Biochemist: The target is a putative pre-16S rRNA nuclease from unclassified candidate division Zixibacteria.

Target sequence: MAEKVYLGIDYGERRIGLAKSDPTGLIASAYKTIAVKSLNAALREIAEDIAKWQVAGVVVGYPVAEDGGNFGERCLMVDDFIQRLRKYYQGPVYKIDERFSSAEAEQTLHLFHKKIRQDKGRVDRIAAAIILQRFLDERKDK

Starting nanobody, numbered sequentially along the chain: DVQLQESGGGLVQAGGSLRLSCAASGSLDLFFMAGWWRQAPGKEREFVARILGRSSPYLADSVKGRFTISIDSAENTLALQMNRLKPEDTAVYYCFAASDGRYWGQGTQVTVSS

Here is the predicted structure of the unmutated complex.
Amino acid sequence: MAEKVYLGIDYGERRIGLAKSDPTGLIASAYKTIAVKSLNAALREIAEDIAKWQVAGVVVGYPVAEDGGNFGERCLMVDDFIQRLRKYYQGPVYKIDERFSSAEAEQTLHLFHKKIRQDKGRVDRIAAAIILQRFLDERKDK
Amino acid sequence: DVQLQESGGGLVQAGGSLRLSCAASGSLDLFFMAGWWRQAPGKEREFVARILGRSSPYLADSVKGRFTISIDSAENTLALQMNRLKPEDTAVYYCFAASDGRYWGQGTQVTVSS
Repeated sequence: MAEKVYLGIDYGERRIGLAKSDPTGLIASAYKTIAVKSLNAALREIAEDIAKWQVAGVVVGYPVAEDGGNFGERCLMVDDFIQRLRKYYQGPVYKIDERFSSAEAEQTLHLFHKKIRQDKGRVDRIAAAIILQRFLDERKDK
Repeated sequence: DVQLQESGGGLVQAGGSLRLSCAASGSLDLFFMAGWWRQAPGKEREFVARILGRSSPYLADSVKGRFTISIDSAENTLALQMNRLKPEDTAVYYCFAASDGRYWGQGTQVTVSS
């Protein structure tokens, strides 16, 4: 009965890609890209979407280093983003480890970068959808 | 706009096999996900299988071990191999693909007689 919408996030300093699940929680789709003019404005827009869709969980891509370390500058930026998001959102946040994505899913995203360079926002929200889809798949298997 | 066209549906006896194909007007390599949903008479549309990229399949519990999903990049087709079919598999099967948007086929009828 209770349908849960999850919000997927591909965080970047210039653009934030967003994806959301369908109400059944089976399929992620690209949703939108936020052009970051100020981080506070971007956070407020995300908070509005969380409220609009009654988001049950936020899923964020976490770019762990290939050797398993989490000390990279990119991980620190994502952690800071999550900490700032907590001003607006108190629900669950899930980090999805990007090291173990399938090689073909990564190659598909790479081809998007090469073929659609001038539409970087599109690539960002597709990346968010891939991140979210992996989260949904993991929950379904459990 | 990408157009998807299903083929391979038909009537088959229980225990039999069918192979569905989905042809796309654009390259399937540019979709992050593609798959199949089905709808039986009087029921809601239900997930069957999807593939993330070209080699990360996920199938519904009701079809695991019987169905296989794959992409043939050379033929630019998405396939659903359906084995050991049951009357409960009777439905219209819809191909879908996802990138910046979602695209659906028109559906192909599969009927499994007892």

Structural biologist: Every structure and outcome here is a computed prediction, with no binding measurements behind it.

Biochemist: Briefly: R102T and predicted binding?

Structural biologist: Improves it. In the binder's CDR3, Arg102 hydrogen-bonds to target Ser29, whereas Thr102 only grazes Ile27, Ala28 and Ser29. Losing that bond doesn't explain a gain, though a compact side chain may fit more easily beside this strand. This variant becomes the template, the best design so far.

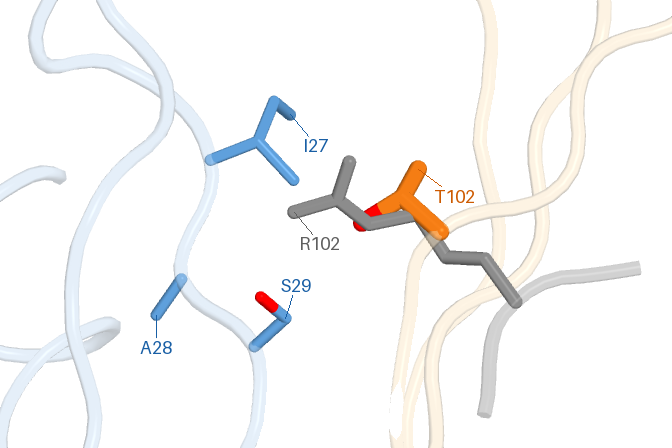
R102T beside target Ile27, Ala28 and Ser29, with the old side chain gray, the new one orange and target residues blue. Dashes in these pictures mark polar contacts in a single prediction; the text counts only contacts that most of the models share.

Biochemist: Would L52S be a gain or a loss for modelled binding?

Structural biologist: A loss. Leu52 in CDR2 rests against the target's helical residues Glu104 and Ile130, while serine merely brushes Thr108. A small polar group probably leaves that surface poorly covered. Leucine stays.

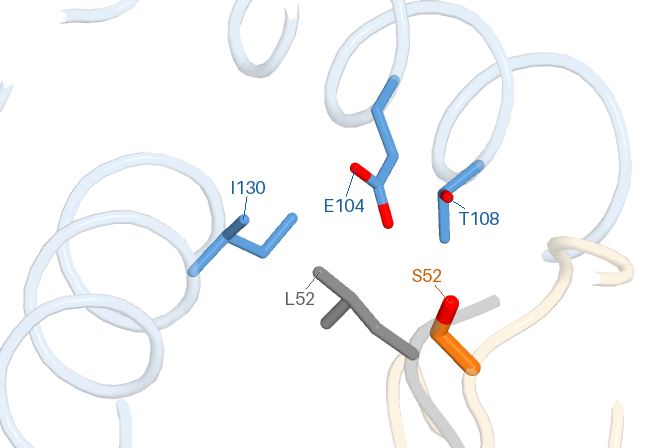
L52S with target Glu104, Thr108 and Ile130.

Biochemist: Does L30S+G53D+S56Q confer improved recognition of the target in the model?

Structural biologist: No, recognition worsens. In CDR2, Ser56 hydrogen-bonds to target Glu104, which Gln56 hardly reaches, while Asp53 makes firmer contact with target Thr108 than glycine does. Position 30 in CDR1 stays marginal near target Phe112. Binder Thr102 gains a hydrogen bond to target Ser29. The lost Glu104 bond may matter, but no replacement is isolated, and none is kept.

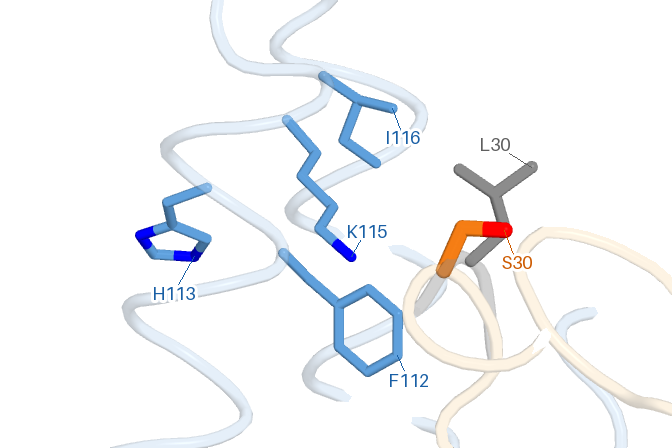
L30S near target Phe112, His113, Lys115 and Ile116.

Biochemist: Briefly: F31P and expected binding?

Structural biologist: No real effect. Either residue at this CDR1 position only skims target Phe112, so the aromatic ring seems to contribute little. A salt bridge appears between binder Asp29 and target Arg122 without shifting the outcome. The template stands.

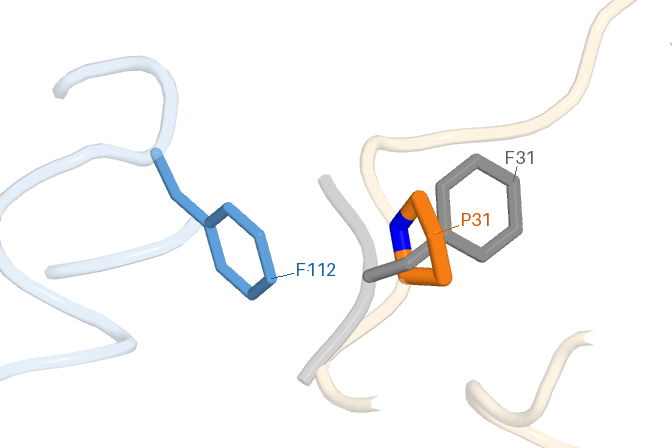
F31P beside target Phe112.

Biochemist: Would F32A+L52I+Y58L be a predicted gain or loss?

Structural biologist: A loss, and the binder can no longer be placed reliably. In the template, Phe32 of CDR1 nestles among target Phe112, Ile126, Ala129 and Ile130. Leu52 meets target Glu104 and Ile130, and Tyr58 of CDR2 lies against target Asp137 and hydrogen-bonds to Asp141. Removing the ring from that hydrophobic patch is a plausible cause, but the replacements come together. All are dropped.

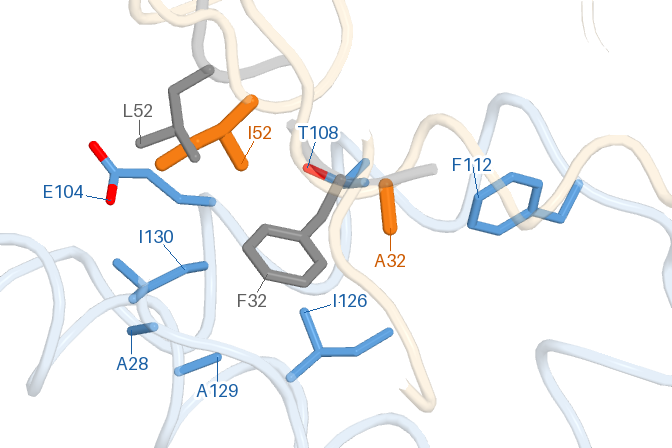
F32A and L52I with target Ala28, Glu104, Thr108, Phe112, Ile126, Ala129 and Ile130.

Biochemist: Does F32I alone improve predicted recognition?

Structural biologist: No, recognition worsens. Isoleucine holds on to target Ile126 but gives up the close contact with Phe112, Ala129 and Ile130. Being hydrophobic is apparently not enough: the patch seems to suit a broad, flat ring. Phe32 stays.

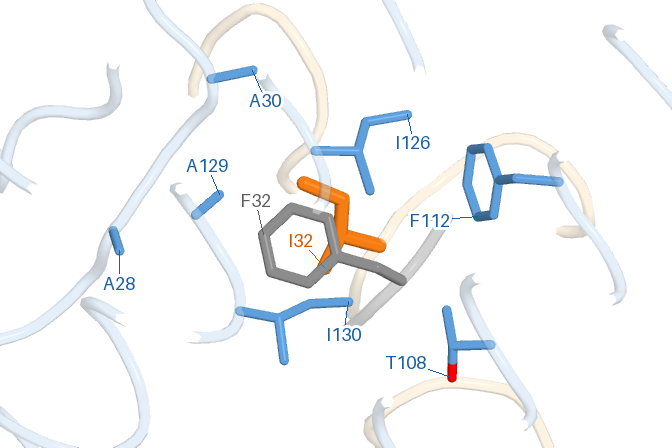
F32I among target Ala28, Ala30, Thr108, Phe112, Ile126, Ala129 and Ile130.

Biochemist: Briefly: L30D+R54Y+S99D and computed binding?

Structural biologist: Improves it. Leu30 only grazes target Phe112 and Ile116, whereas Asp30 forms a backbone hydrogen bond with target Arg122. In CDR3, Asp99 keeps serine's backbone pairing with target Ala30 and adds a salt bridge to Arg122, which binder Asp100 relinquishes. Tyr54 in CDR2 leans on target Leu111, as arginine does, and framework Trp104 gains contact with target Ile27. Acidic groups plausibly suit this basic part of the target, though the credit can't be divided. All three enter the template.

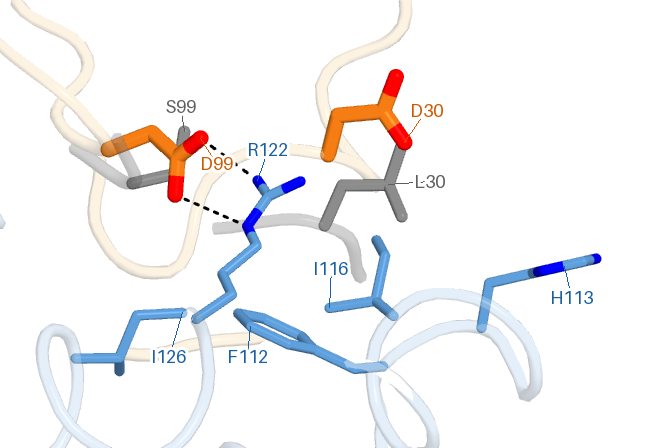
S99D and L30D near target Phe112, His113, Ile116, Arg122 and Ile126.

Biochemist: Would D30L+F32L+G101S be a gain or a loss in the model?

Structural biologist: A large loss, with no trustworthy bound arrangement. The variant alters Asp30, which bonds to target Arg122, Phe32, which fills the hydrophobic patch, and Gly101 of CDR3, lightly touching target Ser29 and Ala30. The result with F32I makes the missing ring a suspect, without proving it responsible. The template is unchanged.

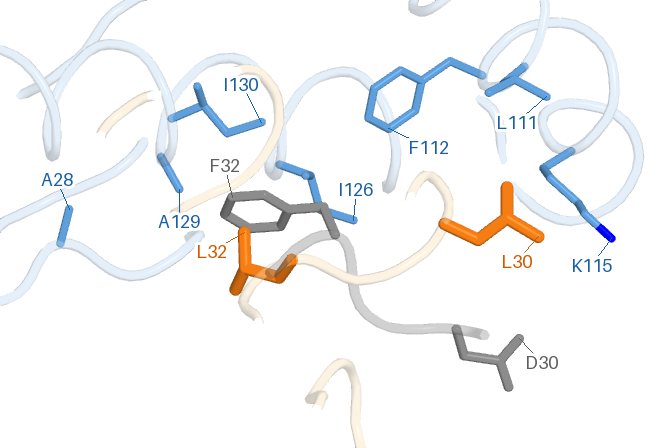
F32L and D30L with target Ala28, Leu111, Phe112, Lys115, Ile126, Ala129 and Ile130.

Biochemist: Does Y58K+D100E confer better modelled recognition?

Structural biologist: Yes, recognition improves. Tyr58 scarcely meets target Asp137 in this template, whereas Lys58 forms a salt bridge with it. Glu100 retains aspartate's salt bridge to target Arg125, and its longer chain also lies along that arginine. Binder Trp104 picks up target Thr24. Both replacements complement the charge they face, so either could help, and both are carried forward.

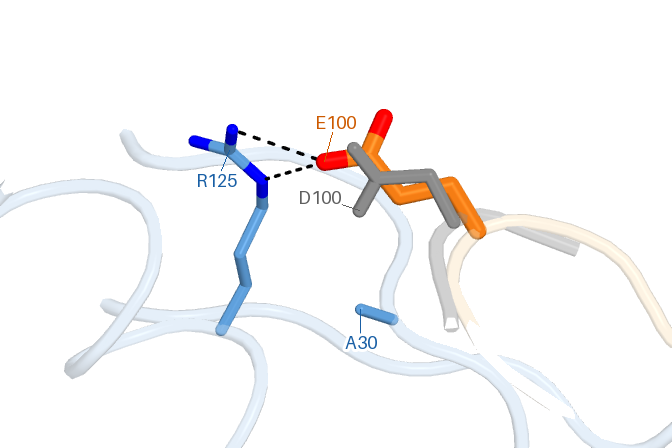
D100E beside target Ala30 and Arg125.

Biochemist: Briefly: F32W+G53Y and predicted binding?

Structural biologist: Impairs it. Trp32 keeps target Ile126 and Ala129 and engages Ile130, but loses phenylalanine's contact with Phe112. Tyr53 now presses on that same target residue, which glycine only skims. The contacts don't clearly explain the decline, though two bulkier rings may crowd the site. Neither is kept.

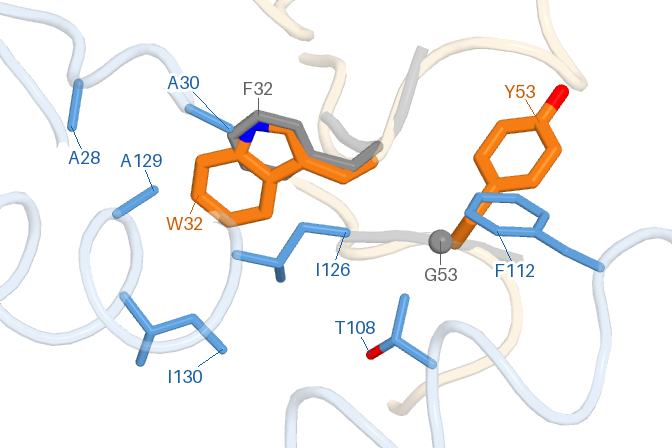
F32W and G53Y with target Ala28, Ala30, Thr108, Phe112, Ile126, Ala129 and Ile130.

Biochemist: Would G53A be a gain or a loss for expected binding?

Structural biologist: Neither one. The added methyl group turns a glancing touch on target Phe112 into a closer contact. There seems to be room for it, but little reward, so the template keeps glycine.

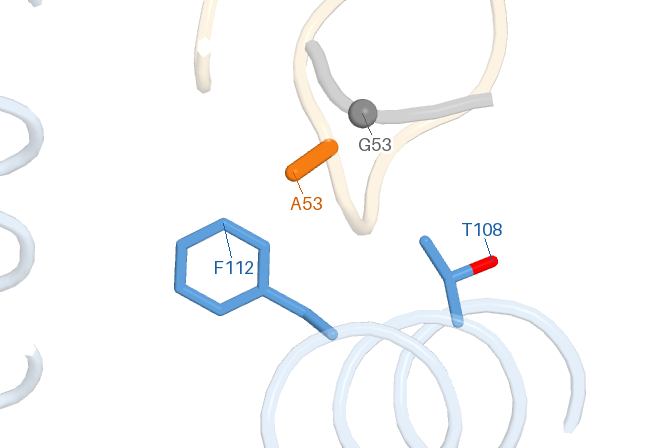
G53A beside target Thr108 and Phe112.

Biochemist: Does D29F+G53A+S55T improve computed recognition?

Structural biologist: No, recognition worsens. Asp29 in CDR1 has no steady partner, while Phe29 settles against target Phe112. Ala53 moves onto target Thr108, and position 55 in CDR2 swaps a faint contact with Leu111 for one with Gln107. Binder Lys58 gains a salt bridge to target Asp141, but the framework loses ground: Arg45 leaves target Leu26, and Trp104 loses Thr24 and its hydrogen bond to Asp22. Since G53A alone is neutral, the other replacements or the combination may be shifting the binder. The template stands.

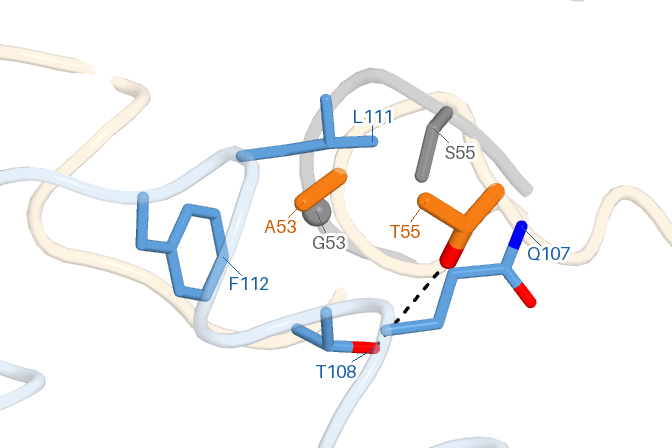
G53A and S55T near target Gln107, Thr108, Leu111 and Phe112.

Biochemist: Briefly: G101S on its own and modelled binding?

Structural biologist: Improves it. Like glycine, Ser101 only brushes target Ser29. The changes lie nearby: binder Thr102 gains hydrogen bonds to Ser29, including one involving the backbone, and binder Phe32 reaches target Ala30. Serine is less flexible than glycine and may steady CDR3 against the strand. It joins the template, and now looks an unlikely cause of the loss with D30L+F32L+G101S.

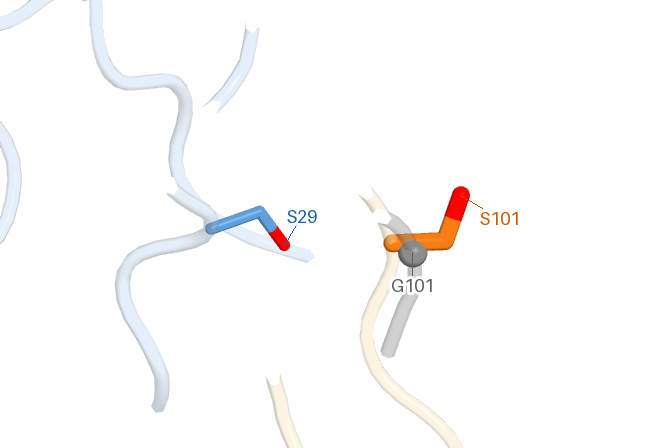
G101S beside target Ser29.

Biochemist: Would D29F+A34L+T102V be a predicted gain or loss?

Structural biologist: A large loss. Val102 still sits against target Asp22 and Ile27, but threonine's hydrogen bonds to Ser29 are gone. Phe29 trades light contacts with target Phe112 and Ile116 for one with His113, and position 34 in CDR1 has no steady target contact either way. Target Ala30 exchanges binder Phe32 for Glu100, and binder Trp104 again loses target Asp22 and Thr24. The missing hydroxyl may matter, but so may Phe29, or a leucine disturbing the nanobody's own packing. None is kept.

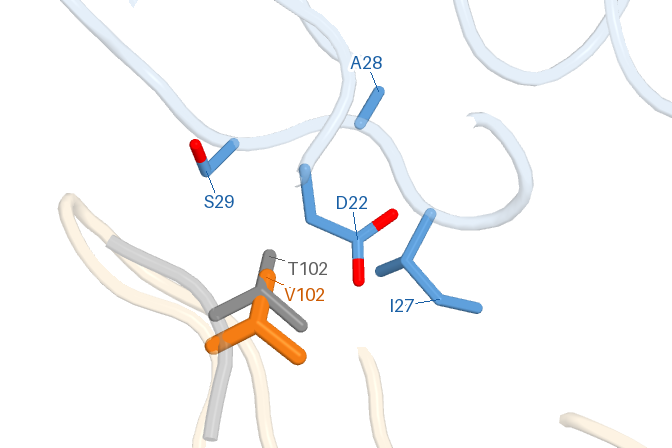
T102V with target Asp22, Ile27, Ala28 and Ser29.

Biochemist: Does S55T alone confer improved recognition in the model?

Structural biologist: No; recognition is essentially unaffected. Threonine sits more snugly against target Leu111 than serine, but the extra methyl group seems to add little. Ser55 stays.

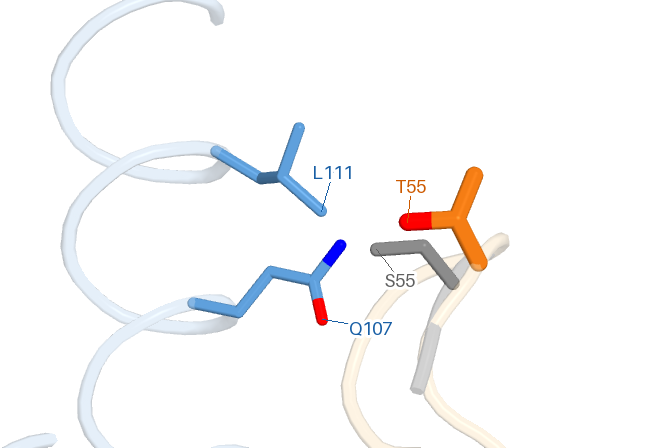
S55T near target Gln107 and Leu111, with the old binder laid onto the new pose.

Biochemist: Which design comes out best overall?

Structural biologist: The template carrying L30D+R54Y+Y58K+S99D+D100E+G101S+R102T. It is predicted to bind far better than the starting nanobody, with a confidently modelled interface.

Final sequence: DVQLQESGGGLVQAGGSLRLSCAASGSLDDFFMAGWWRQAPGKEREFVARILGYSSPKLADSVKGRFTISIDSAENTLALQMNRLKPEDTAVYYCFAADESTYWGQGTQVTVSS

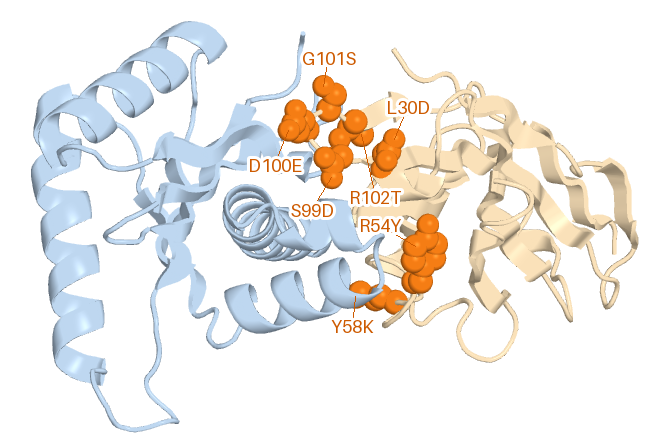
The whole final complex, with the target pale blue, the binder pale orange and side chains that differ from the start as orange spheres.

Biochemist: So what does this target want from a binder?

Structural biologist: The predictions favor hydrophobic contacts flanked by matched charges. Binder Phe32 fits against target Ala30, Phe112, Ile126 and Ala129, with Leu52 on Glu104 and Ile130, and Tyr54 on Leu111 and Phe112. Binder Trp37, Phe96 and Trp104 gather around the target loop bearing Leu26 and Ile27.

On the basic side, they favor acidic binder residues: Asp30 and Asp99 at target Arg122, and Glu100 at Arg125. Target Asp137 pairs with binder Arg50 and Lys58, and target Lys140 with binder Glu44. Along the target strand at Ser29 and Ala30, they favor backbone pairing from position 99 and small hydroxyl-bearing residues at 101 and 102.

They argue against serine at binder position 52, arginine at 102 and giving up Phe32. Every variant replacing that ring fares worse, although only isoleucine is tried alone. Phenylalanine at 29 and larger residues at 53 also warrant caution, on evidence from combinations only. Adding a methyl group at 53 or 55 makes a closer contact but brings no predicted gain.